User: The target is a bacterial DUF3757 domain-containing protein: MHFMLLTALALSATLQFDCPATIETRQQLLGASPGWQAVTRNDMGEQHQPLSHRLDNLALFDGDPDERAQLKPDNGDSDALHYWSLDRRNPRPFYLVCHYRETAITLQQALPTGISYCRVNQPDPYQLRGLICRNE
The starting design is an 84-residue minibinder: MSAEGMSEEEIERRFEEILEELLEELRGAPTFEERLALRKRYARRMLREFPGLDPGLVLWVAHEYFDAAEDEVEAELAARAARR

Co-folded model of the target and the binder:
């Protein structure tokens, strides 16, 4: 019955969690290199920082990502946008983790309770944004 | 095979059939792991059963309906426990 009454479905339950599209870093050489000078510069010889890193990928975890319980998408290796079926009564929050090019820095956040479904938010094939989730 | 879409009547009839099967399966799946596996199987089944509909919409509705079916089963269990 509810399947045919779709007009009210999307408004009350849709949550959007976007990763920052870029992050900026400053690099610092650690450890001694006697006789050497650490520099950062472009091809023109100018020193350049901060570095800008683009969003590269995302992952969804069951609980704190330090526990390494990464969730596989339901559709695995499909070319379609990835999605996850989730138990809305899971005892741990799910975590969104955002990965960035050419840095080990990630950003992460705990998602609110009651989430039963997430899909990748990627309106353009070349631009990943984050997740769209159903909360009930 | 999948013509240019199912009629509304065909969608409703098929949906009701799948719902009846889901509710019976939920009553037999008491553990967390069994219910999550059932949710995943149900979502995939809905994609197969309604190929003429937008997959994002189908998945959204499938999870909404699964949540409602879980609530119904939990209400049944609570009512049974309240009877001595």
């Amino acid at each position: 019955m509810h399947f045919m009454l779709l007009t009210a479905l999307a408004l009350s339950a849709t949550l959007q969690f976007d990763c920052p599209a870029t992050i900026e870093t400053r690099q610092q050489l650690l450890g001694a290199s006697p006789g050497w000078q650490a520099v950062t510069r472009n091809d023109m010889g100018e020193q350049h920082q901060p570095l800008s890193h683009r969003l590269d990928n995302l992952a969804l975890f069951d609980g704190d990502p330090d526990e390494r319980a990464q969730l596989k998408p339901d559709n695995g290796d499909s070319d379609a946008l990835h999605y996850w079926s989730l138990d809305r009564r899971n005892p741990r929050p799910f975590y969104l983790v955002c990965h960035y090019r050419e840095t080990a820095i990630t950003l992460q956040q705990a998602l609110p309770t009651g989430i039963s479904y997430c899909r990748v938010n990627q309106p353009d094939p070349y631009q990943l944004r984050g997740l769209i989730c159903r909360n009930e | 095979m999948s013509a240019e879409g199912m009629s509304e009547e065909e969608i409703e009839r098929r949906f009701e059939e799948i719902l009846e099967e889901l509710l019976e399966e939920l009553r037999g799946a008491p553990t967390f792991e069994e219910r999550l596996a059932l949710r995943k199987r149900y979502a995939r089944r809905m994609l197969r059963e309604f190929p003429g509909l937008d997959p994002g919409l189908v998945l959204w509705v499938a999870h909404e309906y699964f949540d409602a079916a879980e609530d119904e089963v939990e209400a049944e269990l609570a009512a049974r426990a309240a009877r001595r």
Where do they meet?

Model: The binder's second and third helices lie against the target's N-terminal helix, several strands and the loop from L86 to R89. Binder L59, W60 and H63 gather around target Y117, while binder D67, E70, D71 and E74 pair with target arginines. All the structures and effects here are computed, not measured.

User: Would the E12S variant outcompete the starting design for the target?

Model: Plausibly not; they look evenly matched in the prediction. Binder position 12, in the first helix, has no lasting contact with the target as glutamate or serine, so its charge seems dispensable here. The starting sequence remains the working design.

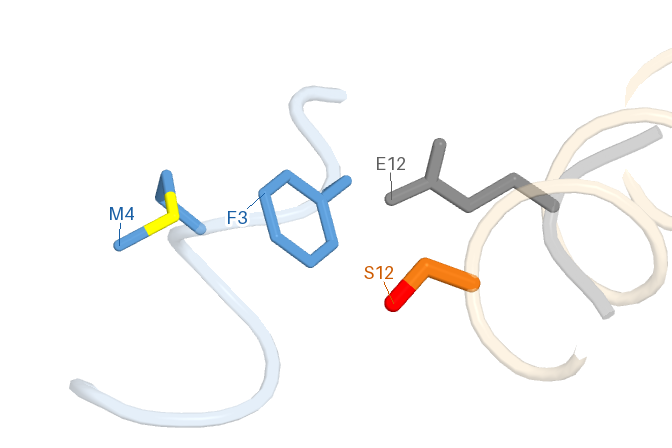
E12S near target F3 and M4, with the old side chain gray, the new one orange and target residues blue. In every panel, a dashed line is a polar contact in that particular model; a bond that most other predictions lack is treated as absent in the text.

User: Predict the consequence of Y65R for target engagement.

Model: Probably much weaker engagement, so Y65 stays. This tyrosine in the binder's third helix only grazes target H2, yet with arginine there is no reliable predicted pose. Losing so light a contact doesn't explain so large a drop.

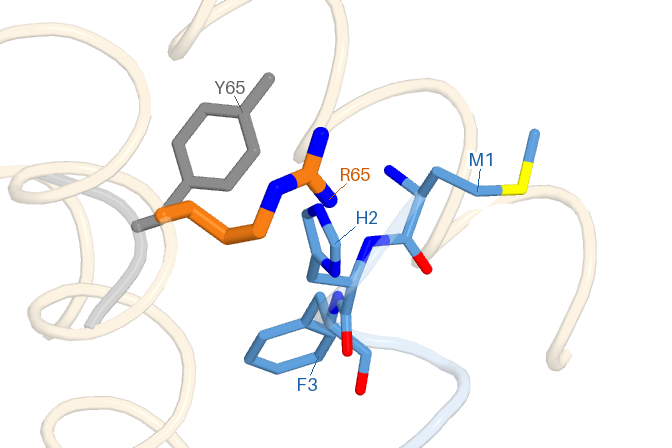
Y65R laid onto the earlier pose, with target M1, H2 and F3.

User: Consider L59Y. Does it raise, lower, or preserve binding?

Model: It lowers predicted binding sharply and is dropped. Binder L59, in the third helix, nestles against target Y83 and Y117, and the variant finds no convincing placement. A space that suits leucine may be too tight for a longer, rigid ring with a polar tip.

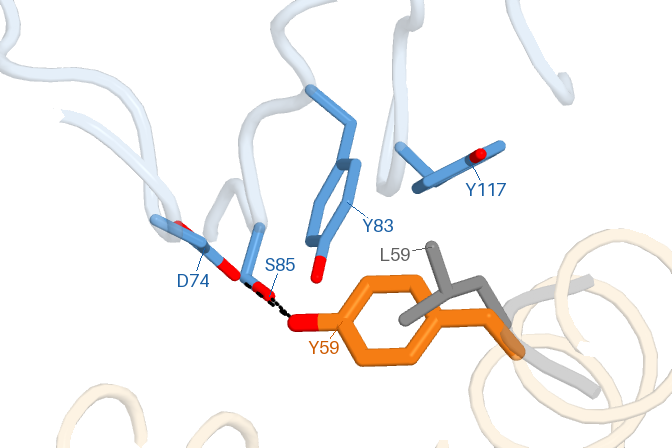
L59Y with target D74, Y83, S85 and Y117.

User: Would D67E compete better than the working design?

Model: No, it is predicted to lose badly, with no dependable pose. Binder D67, further along that helix, forms salt bridges with target R88 and R134 and hydrogen bonds with S116 and R88. Glutamate keeps the charge but reaches one carbon further, which may misalign this network or crowd the target's similarly charged E136. The aspartate stays.

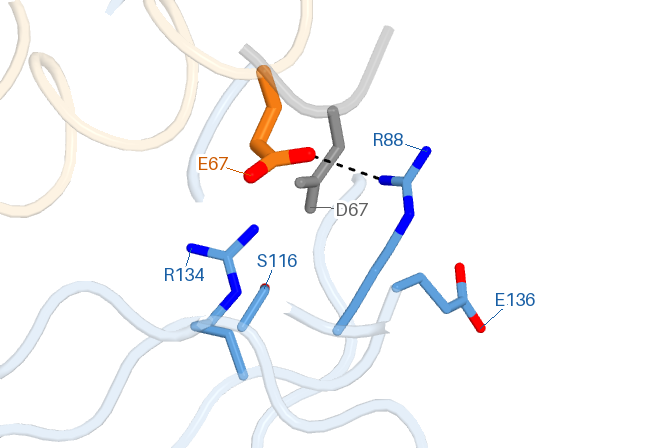
D67E with target R88, S116, R134 and E136.

User: What would V61T do to engagement?

Model: It probably strengthens it, and this becomes the working design. Binder V61, in the third helix, rests on target L6, whereas threonine makes no consistent contact in this model. The swap keeps the branched shape and replaces a methyl with a hydroxyl, but the contacts don't account for the gain.

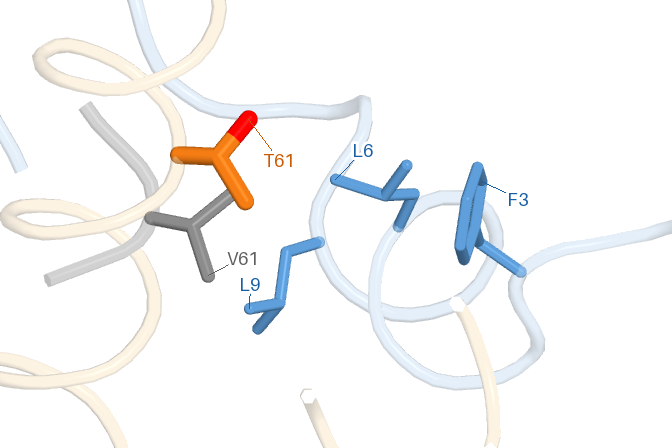
V61T with target F3, L6 and L9.

User: Consider E8F. Is binding raised, lowered, or preserved?

Model: Lowered, according to the prediction, so E8 stays. Neither residue at this first-helix position holds onto the target. Elsewhere, binder R39 loses its contacts with target S85 and L86, while binder E16 and K40 gain hydrogen bonds to target H2 and the S85 backbone. The effect looks indirect, and these mixed shifts give no clear cause.

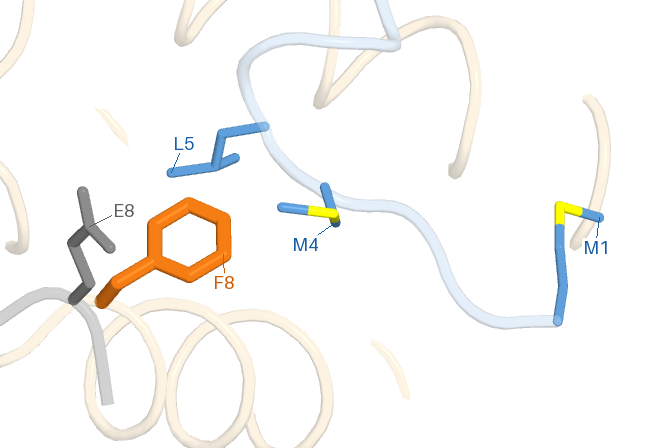
E8F with target M1, M4 and L5.

User: Would K40L outcompete the working design?

Model: No, it would plausibly lose by a wide margin, and it is set aside. Binder K40, in the second helix, lies against target D74, while the leucine variant has no trustworthy modelled pose. Lysine's flexible, positive side chain complements an aspartate; leucine probably leaves that acid with a greasy neighbor and no partner.

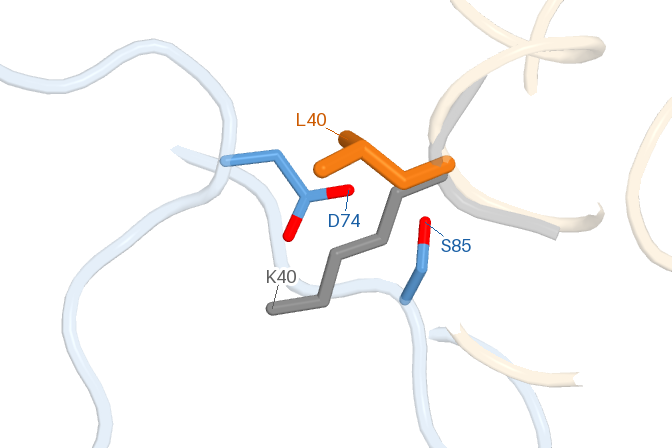
K40L laid onto the earlier pose, with target D74 and S85.

User: Predict how F32S affects engagement.

Model: Probably stronger engagement, and the swap joins V61T in the working design. Binder F32, in the second helix, presses on target D87, which serine only brushes. A large nonpolar ring is a poor match for a charged loop residue, so a small polar side chain may let the loop sit more comfortably.

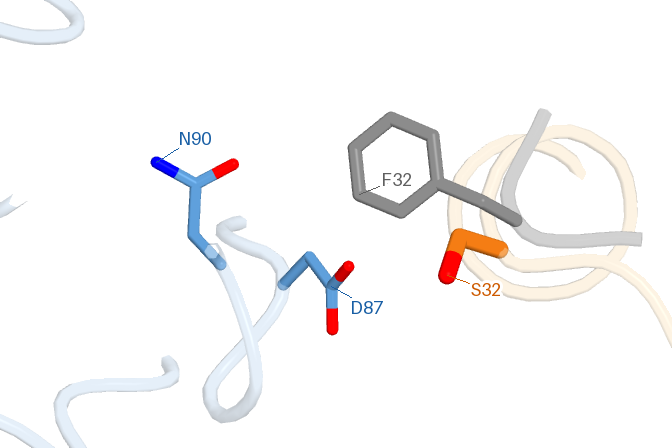
F32S with target D87 and N90.

User: Consider G56D. Which way does binding go?

Model: Up, in the prediction, so it is carried forward too. Binder G56, early in the third helix, has no stable contact, while aspartate reaches target R119. Placing a negative charge beside that arginine plausibly extends the interface, and aspartate also tends to suit the beginning of a helix.

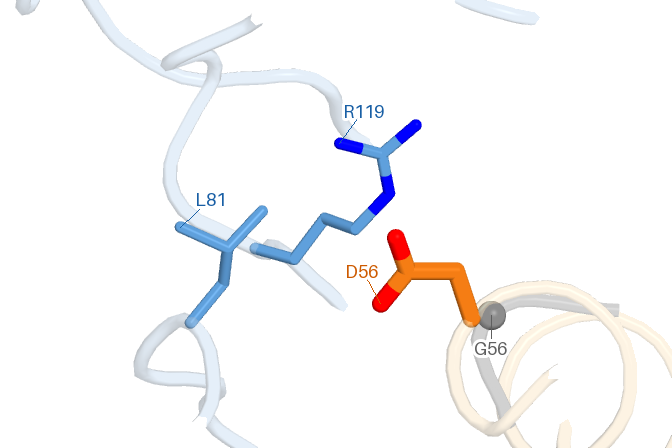
G56D with target L81 and R119.

User: Would the L26F variant beat the working design for the target?

Model: Yes, plausibly it would, and it becomes the new working design. Binder position 26, in the first helix, engages the target with neither side chain. However, binder S32 gains a hydrogen bond to target D87 and contact with R89, and binder L36 now meets D87 as well. Binder R39 loses its hold on target S85 and L86, and binder R35 no longer sits near the like-charged target R89. The larger ring may repack the binder and adjust how its second helix meets the loop.

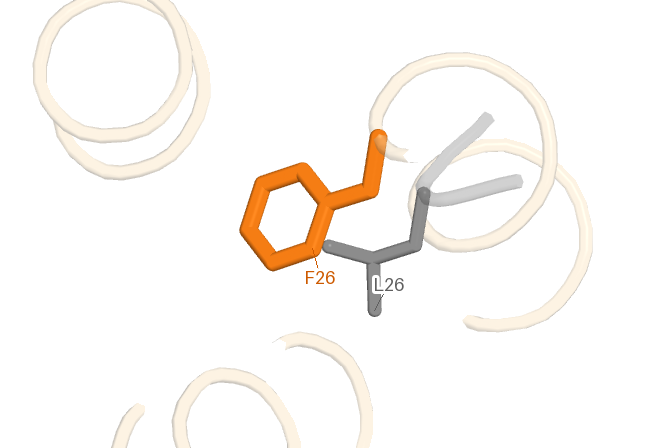
L26F, with no target residue close enough to be drawn.

User: What do you predict for engagement with E8K?

Model: Probably no change, so it isn't adopted. Like glutamate, lysine at binder position 8 makes no regular contact. Binder R44 gains a hydrogen bond to the backbone of target D74, and binder E12 loses the contact it now has with target F3. Either charge seems acceptable here, although phenylalanine fared worse in an earlier design.

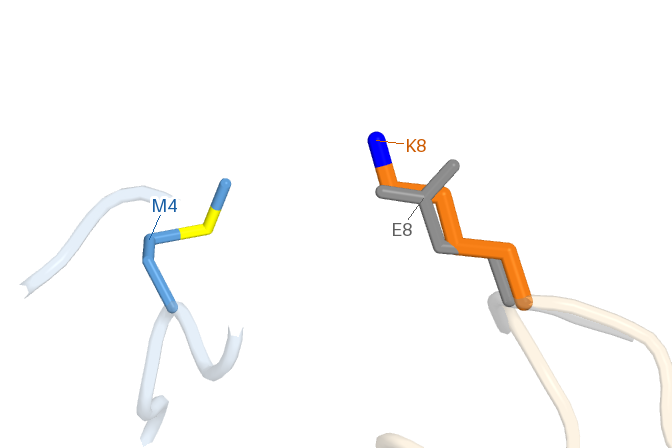
E8K with target M4.

User: Consider E16Y. Does it raise, lower, or preserve binding?

Model: It is predicted to preserve it, and E16 stays. This first-helix glutamate hydrogen bonds to the backbone of target M1, whereas tyrosine leans on target L5. Binder E12 and Y65 also lose contact with target F3 and M1, respectively. The target's N-terminus seems to accept either arrangement.

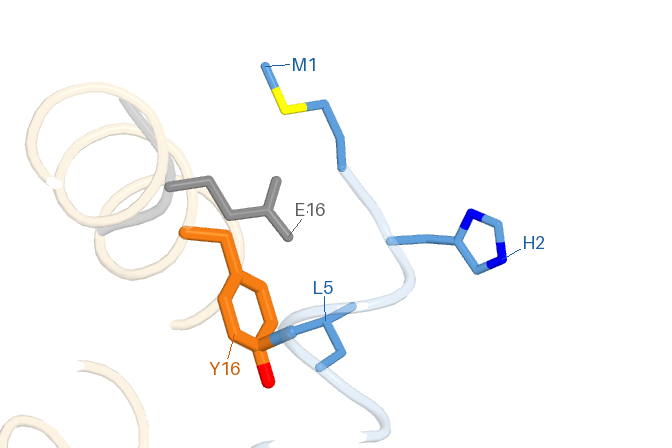
E16Y with target M1, H2 and L5.

User: Would going back with T61V outcompete the working design?

Model: Plausibly not; the two are predicted to be level, and T61 stays. Binder T61 now rests on target L6. The restored valine doesn't, and the salt bridge that binder D56 now makes with target R119 also disappears. Threonine's earlier advantage doesn't show here, so it may depend on the surrounding sequence.

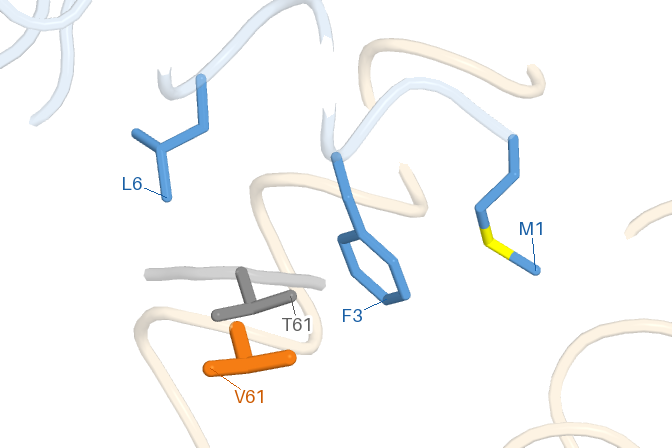
T61V with target M1, F3 and L6.

User: Predict the consequence of L47I for engagement.

Model: Probably none, and L47 is retained. This leucine in the binder's second helix touches target Y83, while isoleucine, branching closer to the backbone, loses that contact. It appears to contribute little, perhaps because binder L59 also covers Y83.

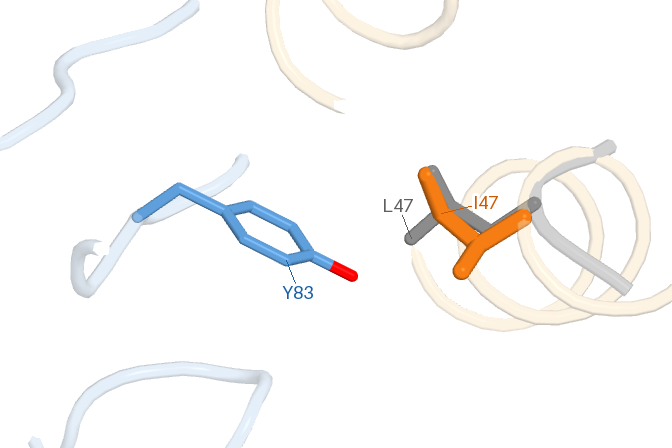
L47I with target Y83.

User: Consider E64W. What happens to binding?

Model: Predicted binding holds steady, so the working design is unchanged. Binder E64, in the third helix, lies against target L9 and R134. Tryptophan keeps R134 and trades L9 for A10, while binder Y65 loses target M1. An acid and an aromatic ring can both sit well beside arginine, which may explain the tolerance.

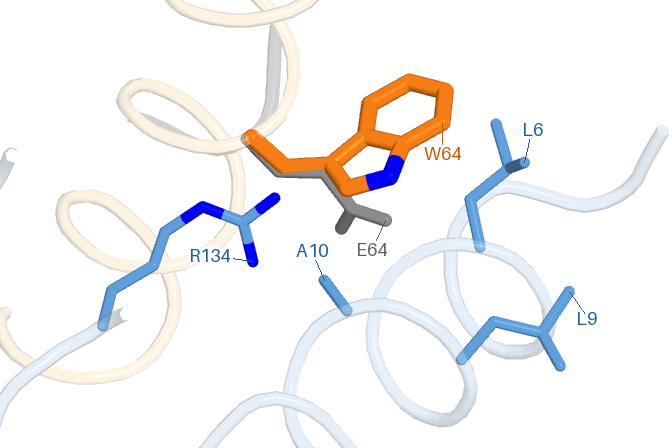
E64W with target L6, L9, A10 and R134.

User: Would E16L win against the working design?

Model: Plausibly not; the prediction is a draw, and the swap is left out. Leucine gives up the binder's hydrogen bond to target M1 and makes no replacement contact. Binder Y65 also leaves M1, while binder E64 gains a salt bridge with target R134. As with tyrosine, the hydrogen bond looks expendable.

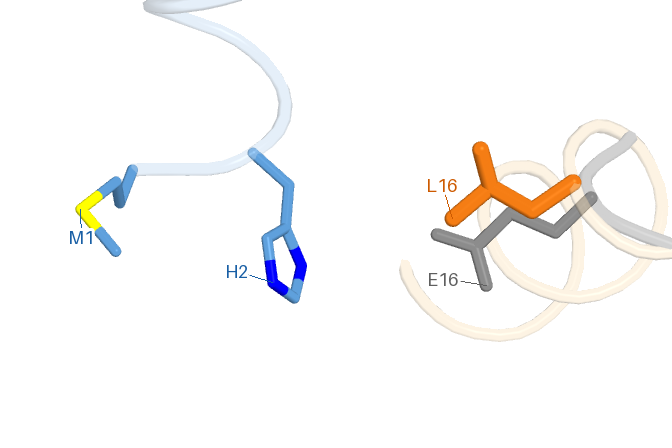
E16L with target M1 and H2.

User: How would Y65K affect engagement?

Model: Probably very little, and Y65 remains. The binder's tyrosine now lies on target M1, and lysine lies on M4 instead; both can offer a nonpolar surface to methionine. Positive charge alone is therefore an unlikely explanation for the steep drop with Y65R. That swap was made in the starting design, so either the side chain or its surroundings could account for the difference.

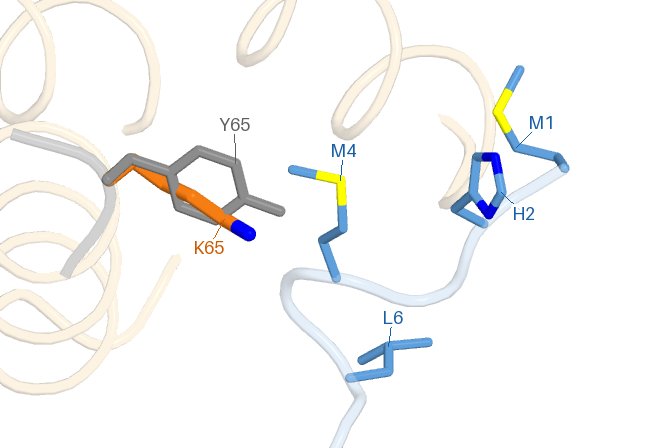
Y65K with target M1, H2, M4 and L6.

User: Consider E16V. Is binding raised, lowered, or preserved?

Model: Preserved, as modelled, so E16 is kept. Valine loses the hydrogen bond to target M1 and finds no other partner, and binder E12 and Y65 slip off target F3 and M1. With glutamate, tyrosine, leucine and valine all comparable, binder position 16 seems to ask for no particular chemistry.

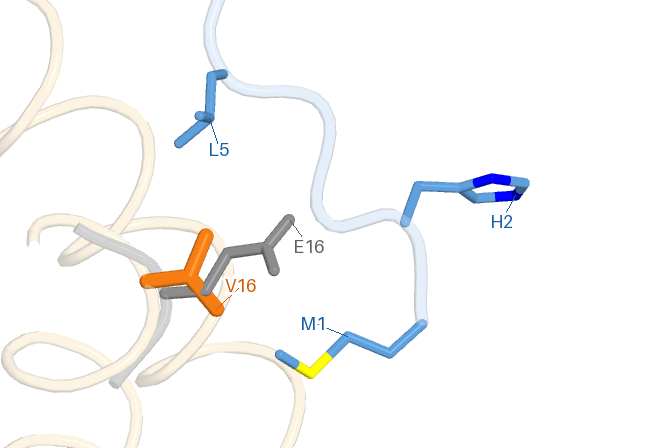
E16V with target M1, H2 and L5.

User: Which design is best overall?

Model: The one carrying L26F+F32S+G56D+T61 in place of V61, that is, the four retained swaps. It has a confidently modelled interface and is predicted to bind far better than the start.
Its sequence is: MSAEGMSEEEIERRFEEILEELLEEFRGAPTSEERLALRKRYARRMLREFPGLDPDLVLWTAHEYFDAAEDEVEAELAARAARR

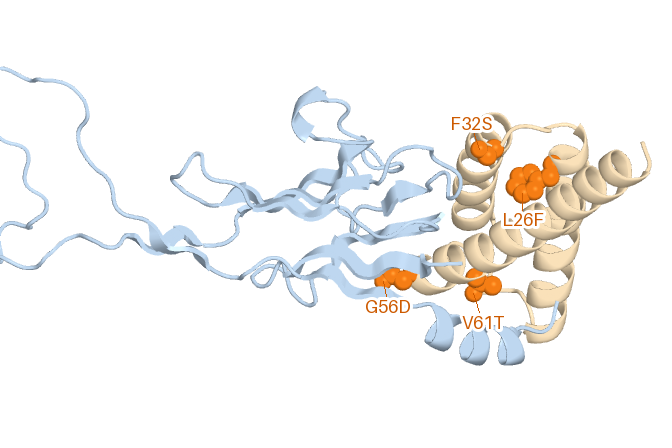
The whole final complex, with the target pale blue, the binder pale orange and side chains that differ from the start as orange spheres.

User: What does this target want from a binder?

Model: The predictions favor a snug nonpolar center with well-placed charges around it. Binder L59 fits against target Y83 and Y117, W60 spans target A10, A13, T14, Y117, C133 and R134, and H63 hydrogen bonds to target S85. Around them, binder D67 bridges target R88 and R134, binder E70, D71 and E74 meet target R88 and R89, and binder D56 pairs with target R119. The target's D74 is matched by binder K40. Of these, W60, H63, E70, D71 and E74 are never swapped, so their importance is inferred from contacts alone.

The models also favor a small polar residue at binder position 32, beside target D87, and phenylalanine at 26, which seems to act indirectly. Threonine at 61 helps early but later ties with valine. Binder positions 12, 16, 47 and 64 tolerate the swaps tried without gaining from them.

The predictions argue most strongly against tyrosine at binder position 59, a longer acid at 67 and leucine in place of lysine at 40. They also disfavor arginine at 65 and phenylalanine at 8, though the contacts leave those two unexplained.